The binder covered a patch of barstar, the barnase inhibitor, from Phyllobacterium, where an acidic helix ran into a glycine-rich loop. The glycines left backbone open to hydrogen bonding, and around them lay a phenylalanine, a few smaller nonpolar side chains and a scattering of charges. Nothing here was measured: structures and binding outcomes alike were computed predictions.

The target sequence: MNDYQRTALIDCTGIYTIEEFFQRYLDSTNPRFPANFGRNLDALWDAIEGGGPGCPVDFDHLHFINLQQFVDELGGPDSPWYQALRRVAGDATEVKLTLSLGGTS

The starting binder, a nanobody: QVQLQESGGGLVQPGGSLRLSCAASGSISKFNTVGWYRQAPGKQREPVAISGIFSSPAYAEPVKGRFTISRDNAQNKVYLQMNSLKPEDTAVYYCWLFDYSRRVESWGQGTQVTVSS

Predicted starting complex, target first:
């Protein structure tokens, strides 16, 4: 079973805003051209699927954990932004995304 | 992993222009992001320009409006057109290629650009 070769663990503890979410992504993955990364979900999609600014060259899997507090700040799991993130995670093929509200899946 | 070879560097006066070329040993038209980095003496290597698959090229702030990245997929070449050169642009310039599907980077050996009066 060969699911992933290299995983970035992105601990979202202490995140309250969407801007902080993207900063944690950048800090955890040290990607290429981080200053040109758009800090939105379209930019994340371009980075992970098209090799655009912010591309996480060292990883083929992004695992976000401890999302519960951030999701609560967004208005809960039905918030439009969190649902959009889940859709990106479900659609990604080149760099897989997985999301955990707690410290476990 | 492709091999990359830069050319086109040299000595130029302030306000001048240079066009850097980067020849790739393999195809650059499918799953390759291409870019340029530079490293001035005593400084860290820094990004200059990137061209991914989906989006328009992006540039580091100091070079916006003066530099243009392009590629010729038929010839497996990447270019950096550098206009209105300043002494601050003096650096070794590196071609960079990233196969985003395989997560493999390739770097050239670098070409020196010197902007001096």
């Amino acid at each position: 079973m060969n699911d992933y070769q290299r995983t970035a663990l992105i601990d979202c503890t202490g995140i309250y805003t969407i801007e902080e979410f993207f900063q944690r992504y950048l800090d955890s993955t040290n990607p290429r051209f981080p200053a040109n990364f758009g800090r939105n979900l379209d930019a994340l999609w371009d980075a992970i699927e098209g090799g655009g600014p912010g591309c996480p060259v060292d990883f083929d899997h992004l695992h976000f954990i401890n999302l519960q507090q951030f999701v609560d700040e967004l208005g809960g799991p039905d918030s439009p932004w969190y649902q959009a993130l889940r859709r990106v995670a479900g659609d990604a093929t080149e760099v897989k995304l997985t999301l955990s509200l707690g410290g476990t899946s | 992993q492709v091999q990359l070879q830069e050319s086109g560097g040299g000595l130029v006066q302030p306000g001048g222009s240079l066009r850097l070329s980067c020849a790739a040993s393999g195809s650059i038209s499918k799953f390759n992001t291409v870019g340029w980095y530079r490293q001035a003496p005593g400084k860290q290597r820094e990004p200059v320009a990137i061209s991914g698959i989906f989006s328009s090229p992006a540039y580091a702030e100091p070079v916006k409006g003066r530099f243009t990245i392009s590629r010729d997929n038929a010839q497996n070449k990447v270019y950096l057109q550098m206009n209105s050169l300043k002494p601050e642009d003096t650096a070794v310039y590196y071609c960079w290629l990233f196969d985003y599907s395989r997560r493999v980077e390739s770097w050239g050996q670098g070409t020196q650009v010197t902007v001096s009066s």

Residues were numbered sequentially along each chain, not by an antibody scheme. At the start, binder Thr33 in CDR1 and Ile53 and Phe54 in CDR2 met the helix end and the glycine loop. Binder Ile50 joined framework residues Tyr37 and Pro47 around target Phe33, while CDR3 reached target residues including Arg32, Cys55, Val57 and Glu94. Each design was made from the best one so far, called the parent, and compared with it.

The first design, F31Y, left predicted binding about the same. Neither phenylalanine nor tyrosine at this CDR1 position kept any lasting contact with barstar, so the added hydroxyl presumably had nothing to act on. The starting nanobody remained the parent.

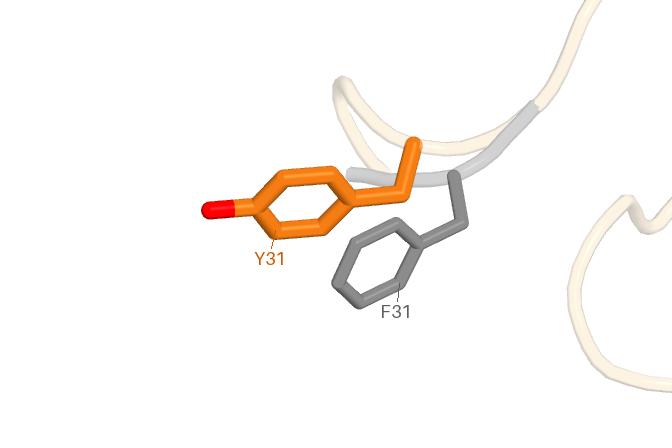
The F31Y change, with the old side chain in gray and the new in orange; target residues, blue in the close-ups, were too distant to be drawn here. Dashes in these pictures mark polar contacts in a single prediction; some don't hold up in repeat predictions, and the text doesn't count them.

R103V, in CDR3, gave a large predicted loss. The arginine had only grazed target Pro56, Val57, Phe59, Glu94 and Val95, yet with valine the nanobody could not be placed reliably. Such light contacts hardly explained the result.

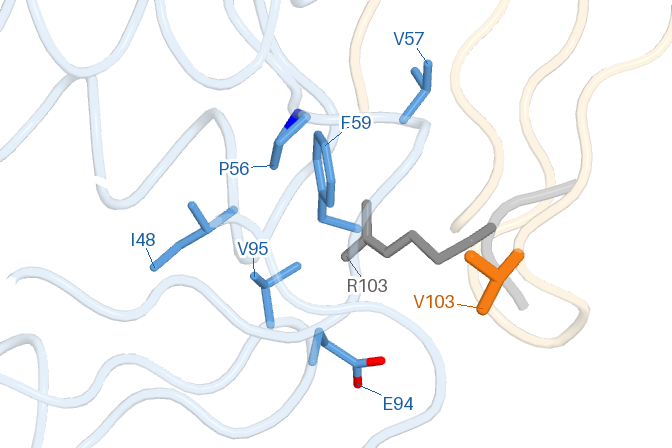
R103V laid onto the parent's pose, near target Pro56, Val57, Phe59 and Glu94.

Next door, V104E brought a large predicted loss. Binder Val104 had no persistent contact with the target, and the variant had no dependable binding pose, so contacts offered no explanation. An extra negative charge may have been unwelcome near an acidic protein.

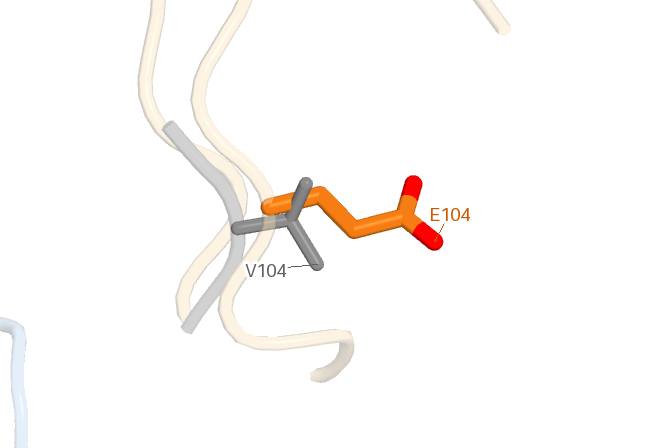
V104E, with no target residue near enough to be drawn.

For G52T/S101R, the predicted loss was large. Binder Gly52 in CDR2 had brushed target Gly50 and Gly51, and binder Ser101 in CDR3 had brushed target Glu94. No convincing complex emerged afterward. Threonine may have crowded the glycine loop, but its effect could not be separated from the arginine's.

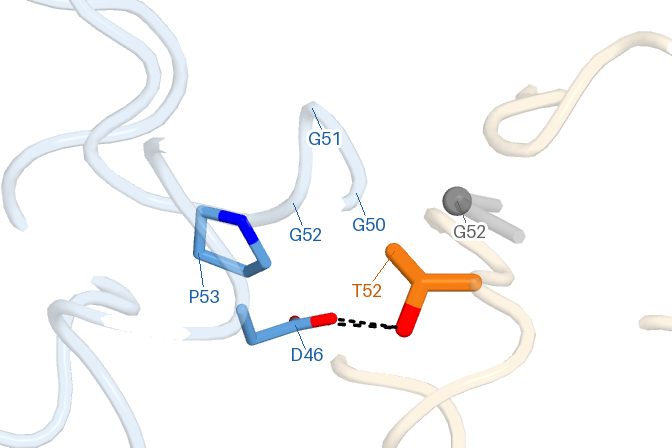
G52T beside target Asp46, Gly50, Gly51, Gly52 and Pro53.

Two CDR3 changes, F98L/R103Y, together produced a large predicted loss. Binder Phe98 had rested on target Cys55 and Val57, a nonpolar spot suited to a broad ring. The design gave up that ring along with the charge of binder Arg103, and its position on barstar became uncertain. Either change could have been responsible.

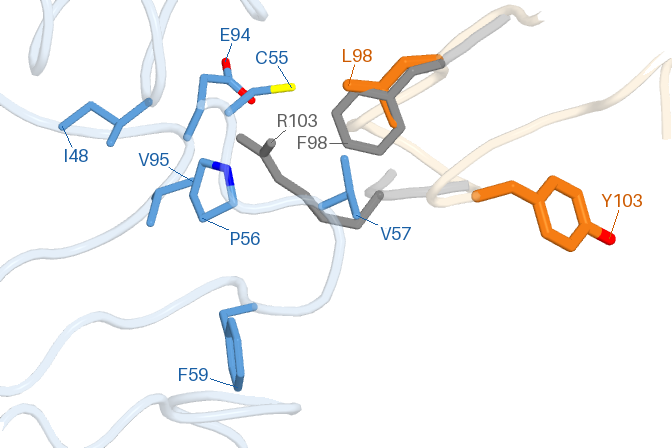
F98L/R103Y laid onto the parent's pose, with target Cys55, Pro56, Val57, Phe59 and Glu94.

With R103P, the result was a large predicted loss. The arginine's glancing contacts around target Pro56 and Phe59 gave way to a complex with no settled geometry. Proline restricts the backbone, but valine had fared badly here too, so the simpler inference was that arginine's length or positive charge mattered.

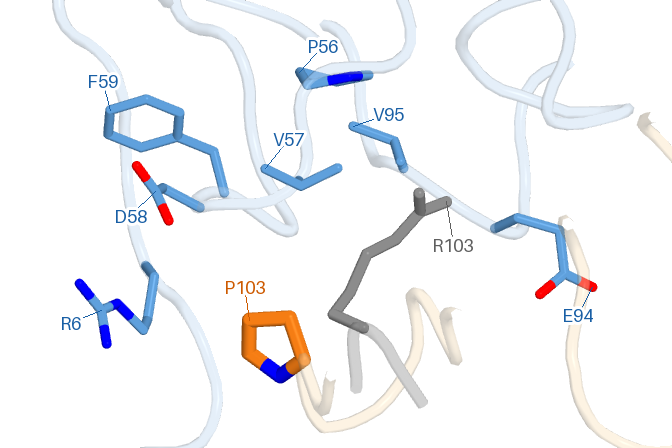
R103P near target Arg6, Pro56, Val57, Asp58 and Phe59.

W96F led to a large predicted loss. At the base of CDR3, the tryptophan had lain against target Arg32, and broad aromatic faces generally pair well with arginine. With phenylalanine, no trustworthy arrangement was found, which suggested that the larger ring mattered, either for this contact or for supporting the loop.

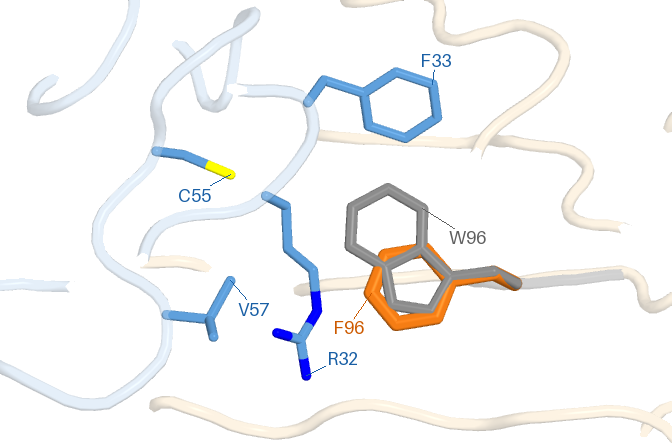
W96F laid onto the parent's pose, with target Arg32, Phe33, Cys55 and Val57.

S55G/Y100K gave a predicted gain. In CDR2, glycine gave up the serine's hydrogen bond to target Asp46. In CDR3, Tyr100 had hydrogen-bonded to the backbone of target Glu49 and leaned on Glu49, Gly51 and Glu94. Lysine instead lay along target Glu49, Gly50 and Glu94, forming a salt bridge with Glu94. Binder Arg103 also acquired a hydrogen bond to the backbone of target Pro56. A positive charge plausibly suited this acidic corner, but neither change was tested alone. Both were carried forward in the new parent.

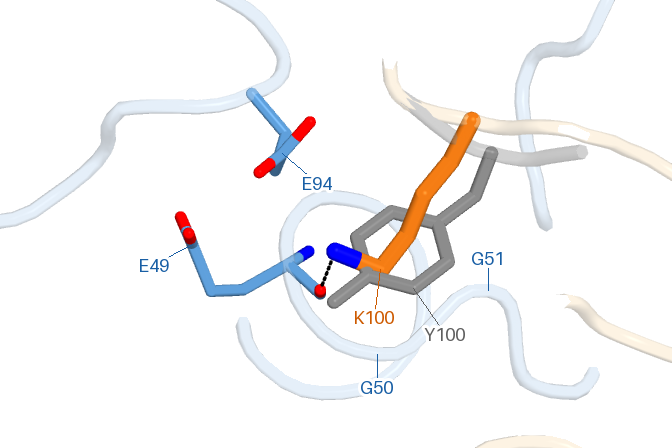
Y100K beside target Glu49, Gly50, Gly51 and Glu94.

In CDR2, F54I caused a large predicted loss. The parent's phenylalanine had spread across target Trp45, Asp46, Glu49 and Gly50 at the end of the helix, whereas the isoleucine variant could not be positioned with any assurance. Both side chains are hydrophobic, so shape was the likely difference: a flat ring can cover a shallow surface that a branched chain fits poorly.

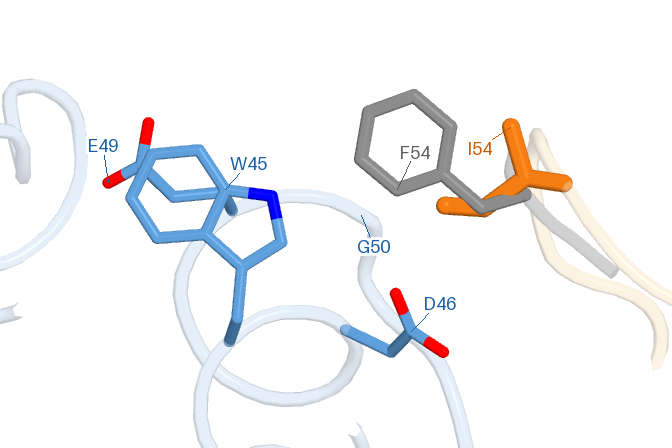
F54I with target Trp45, Asp46, Glu49 and Gly50.

G52V/F98L came out as a large predicted loss. It put a branched side chain where binder Gly52 had skimmed target Gly50 and Gly51, and it removed the binder ring lying on target Cys55 and Val57. The way this variant might bind remained unresolved. Crowding in CDR2 and poorer packing in CDR3 were both plausible, but neither change appeared alone in any design.

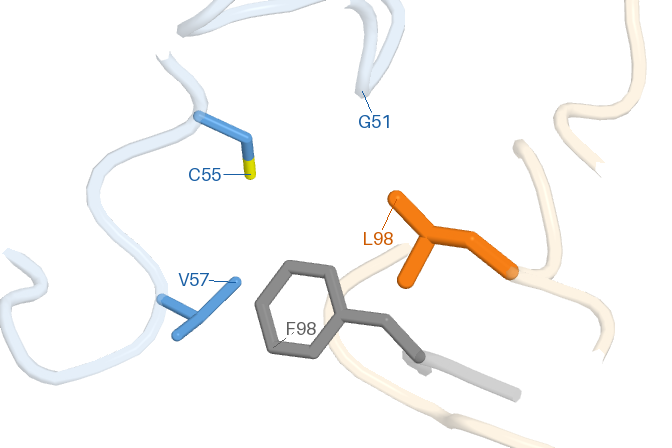
F98L near target Gly51, Cys55 and Val57.

K100L, in CDR3, yielded a predicted gain. Lysine's salt bridge to target Glu94 disappeared, as did its packing against Glu49 and Glu94, and leucine settled on target Gly50 and Gly51. The salt bridge was evidently dispensable. Glycines let a nonpolar side chain come close to the backbone, and leucine may have covered them without the cost of stripping water from a charged group. The parent now carried S55G/Y100L relative to the start.

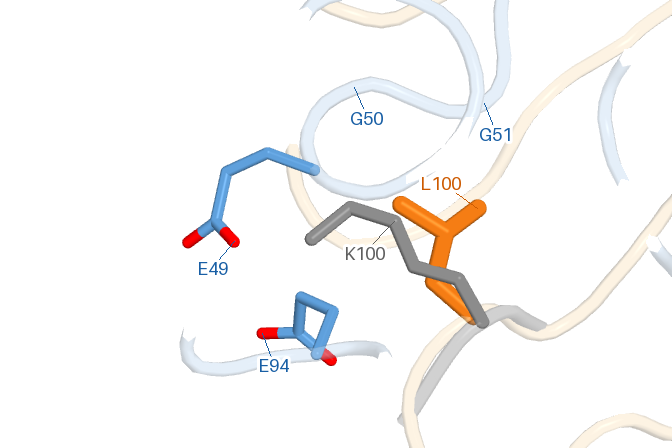
K100L with target Glu49, Gly50, Gly51 and Glu94.

The CDR2 change I50L gave a predicted loss. Leucine kept isoleucine's contacts with target Phe33 and Pro53 and added target Gly52. Elsewhere, binder Leu100 and Ser101 picked up contacts with target Glu94, while binder Thr33 stopped packing against target Gly51. Moving the side chain's branch point may have shifted the fit over the glycine loop. A longer list of contacts did not mean better predicted binding.

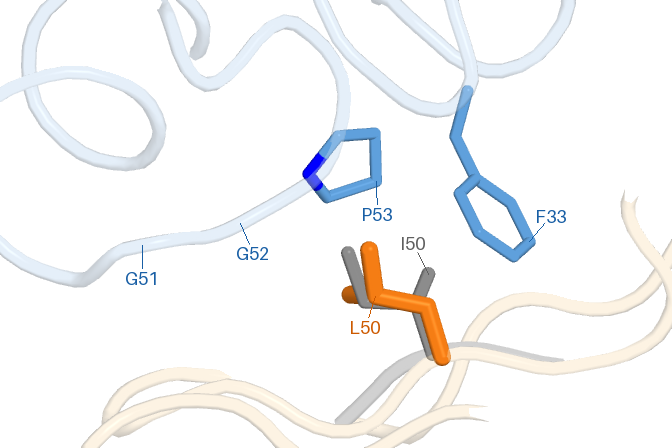
I50L among target Phe33, Gly51, Gly52 and Pro53.

F98Y added a hydroxyl in CDR3 and resulted in a predicted loss. The ring still sat on target Cys55 and Val57, and new contacts joined binder Trp96 to target Phe33 and binder Leu100 to target Glu94. However, binder Arg103 lost its hydrogen bond to the backbone of target Pro56. The polar tip may have been awkward at this nonpolar spot, displacing the rest of the loop.

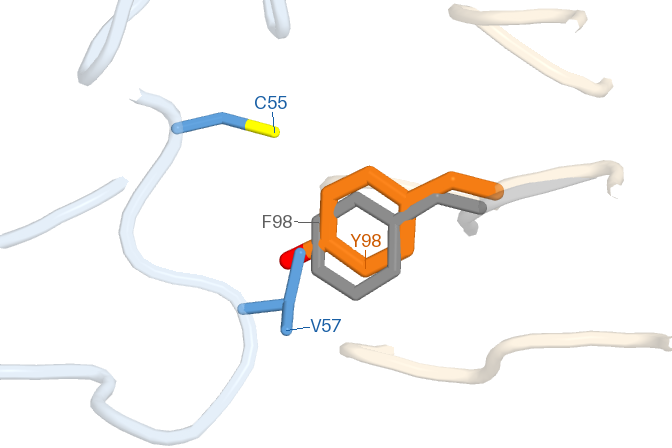
F98Y against target Cys55 and Val57.

For F54Y/R103G, the outcome was a predicted loss. Tyrosine retained the phenylalanine's contacts with target Glu49 and Gly50 but not Asp46. In this parent, binder Arg103 had hydrogen-bonded to the backbone of target Pro56 and Phe59 and rested against Asp60. Its own backbone had bonded to target Arg6, although the two positive charges lay close together. Glycine made only faint contact with target Arg6 and Val57, while binder Leu100 gained contacts with target Glu49 and Glu94. Losing the arginine's bonds was a reasonable explanation, though the tyrosine could have contributed.

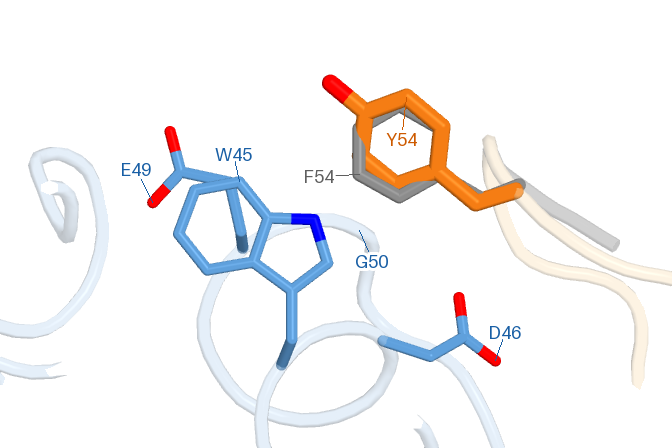
F54Y beside target Trp45, Asp46, Glu49 and Gly50.

Y59D/F98D introduced two aspartates and suffered a large predicted loss. The backbone of binder Tyr59 in CDR2 had hydrogen-bonded to target Asn36, and binder Phe98 had covered target Cys55 and Val57. No reliable pose remained. Placing a charge on that nonpolar spot was probably costly, as was adding negative charge against an acidic target, but the two changes could not be weighed separately.

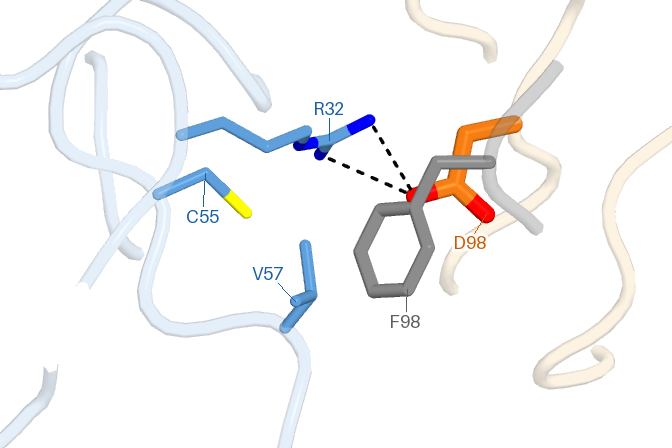
F98D near target Arg32, Cys55 and Val57.

In CDR1, T33G produced a predicted loss. Threonine had both touched target Gly51 and hydrogen-bonded to its backbone, whereas glycine scarcely reached Gly50 and Gly51. Binder Asn32 now met target Gly50, and the backbones of binder Ile53 and Phe54 bonded to target Asp46. Meanwhile, binder Tyr37 left target Phe33, and binder Ala58 and Tyr59 left target Asn36. The pattern suggested that threonine had helped set the angle at which the whole nanobody sat.

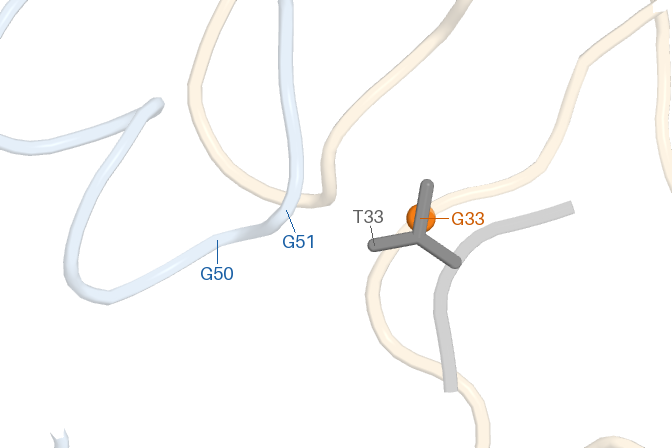
T33G next to target Gly50 and Gly51.

E105D shortened a CDR3 side chain by one carbon, and the predicted loss was large. Both glutamate and aspartate formed a salt bridge with target Arg32, so the contacts did not account for the difference. Perhaps the shorter residue could maintain the pairing only with a strained geometry.

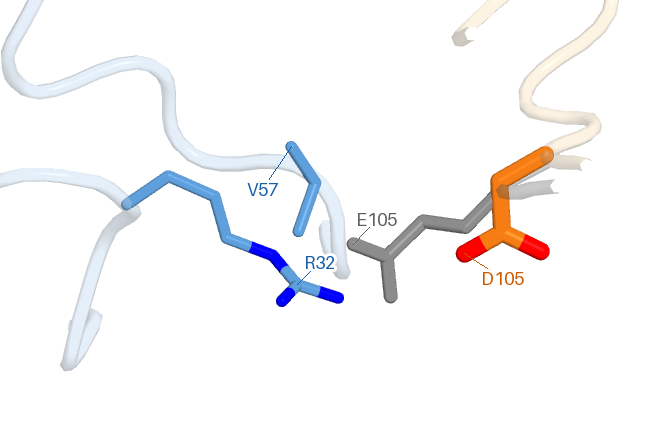
E105D with target Arg32 and Val57.

A58P, in CDR2, incurred a large predicted loss. Alanine had nestled against target Asn36, and the proline variant had no well-defined place on barstar. Proline lacks a backbone amide hydrogen and limits local shape, so it may have distorted the stretch that also positioned binder Tyr59 against the same asparagine.

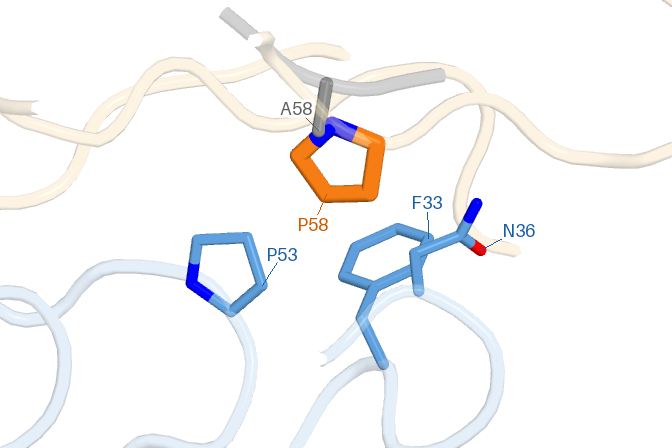
A58P near target Phe33, Asn36 and Pro53.

I53R, in CDR2, delivered a predicted gain. Like isoleucine, arginine lay against target Gly50 and shared a backbone-to-backbone hydrogen bond with it. The only new contact was between binder Ile50 and target Gly52, which explained little. The positive charge may have complemented nearby target Glu49 and Glu94, although no salt bridge appeared. The change was kept.

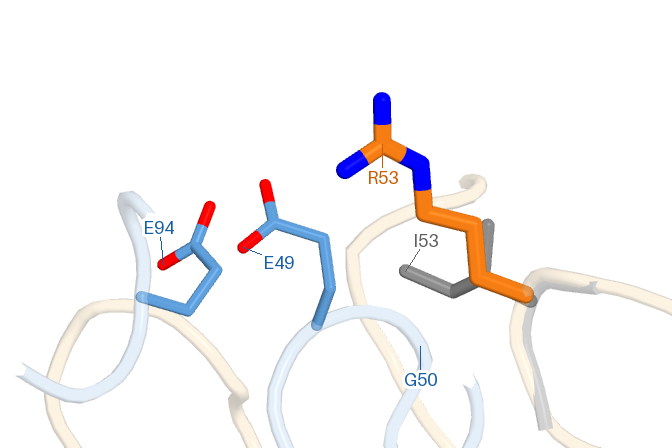
I53R near target Glu49, Gly50 and Glu94.

That design, I53R/S55G/Y100L, was the best overall, with a large predicted gain over the starting nanobody and a confidently modelled interface.

Its sequence: QVQLQESGGGLVQPGGSLRLSCAASGSISKFNTVGWYRQAPGKQREPVAISGRFGSPAYAEPVKGRFTISRDNAQNKVYLQMNSLKPEDTAVYYCWLFDLSRRVESWGQGTQVTVSS

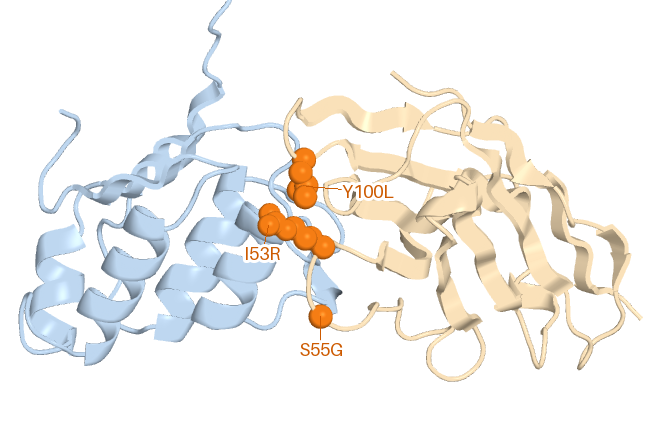
The whole final complex, with barstar in pale blue, the nanobody in pale orange and the side chains that differed from the start as orange spheres.

Taken together, the predictions favored a binder that fitted closely over barstar's helix end and glycine loop. On the binder, that meant Thr33 bonding to exposed backbone, a flat Phe54 on the helix, leucine in preference to lysine at position 100, and arginine in preference to isoleucine at 53. Binder Ile50, Tyr37 and Pro47 gathered around target Phe33, while binder Ala58 and the backbone of Tyr59 met target Asn36. In CDR3, the predictions favored nonpolar Phe98 on target Cys55 and Val57, a large Trp96 and a long, acidic Glu105 at target Arg32, and Arg103 reaching the backbone of target Pro56 and Phe59.

The predictions argued against smaller side chains at binder positions 33, 96, 103 and 105, proline at 58 and glutamate at 104. Added bulk at binder Gly52 also looked risky, though it was only tried alongside other changes. Even conservative swaps such as I50L, F54I and F98Y brought predicted losses, so this surface appeared to ask for a particular side-chain shape as well as suitable chemistry.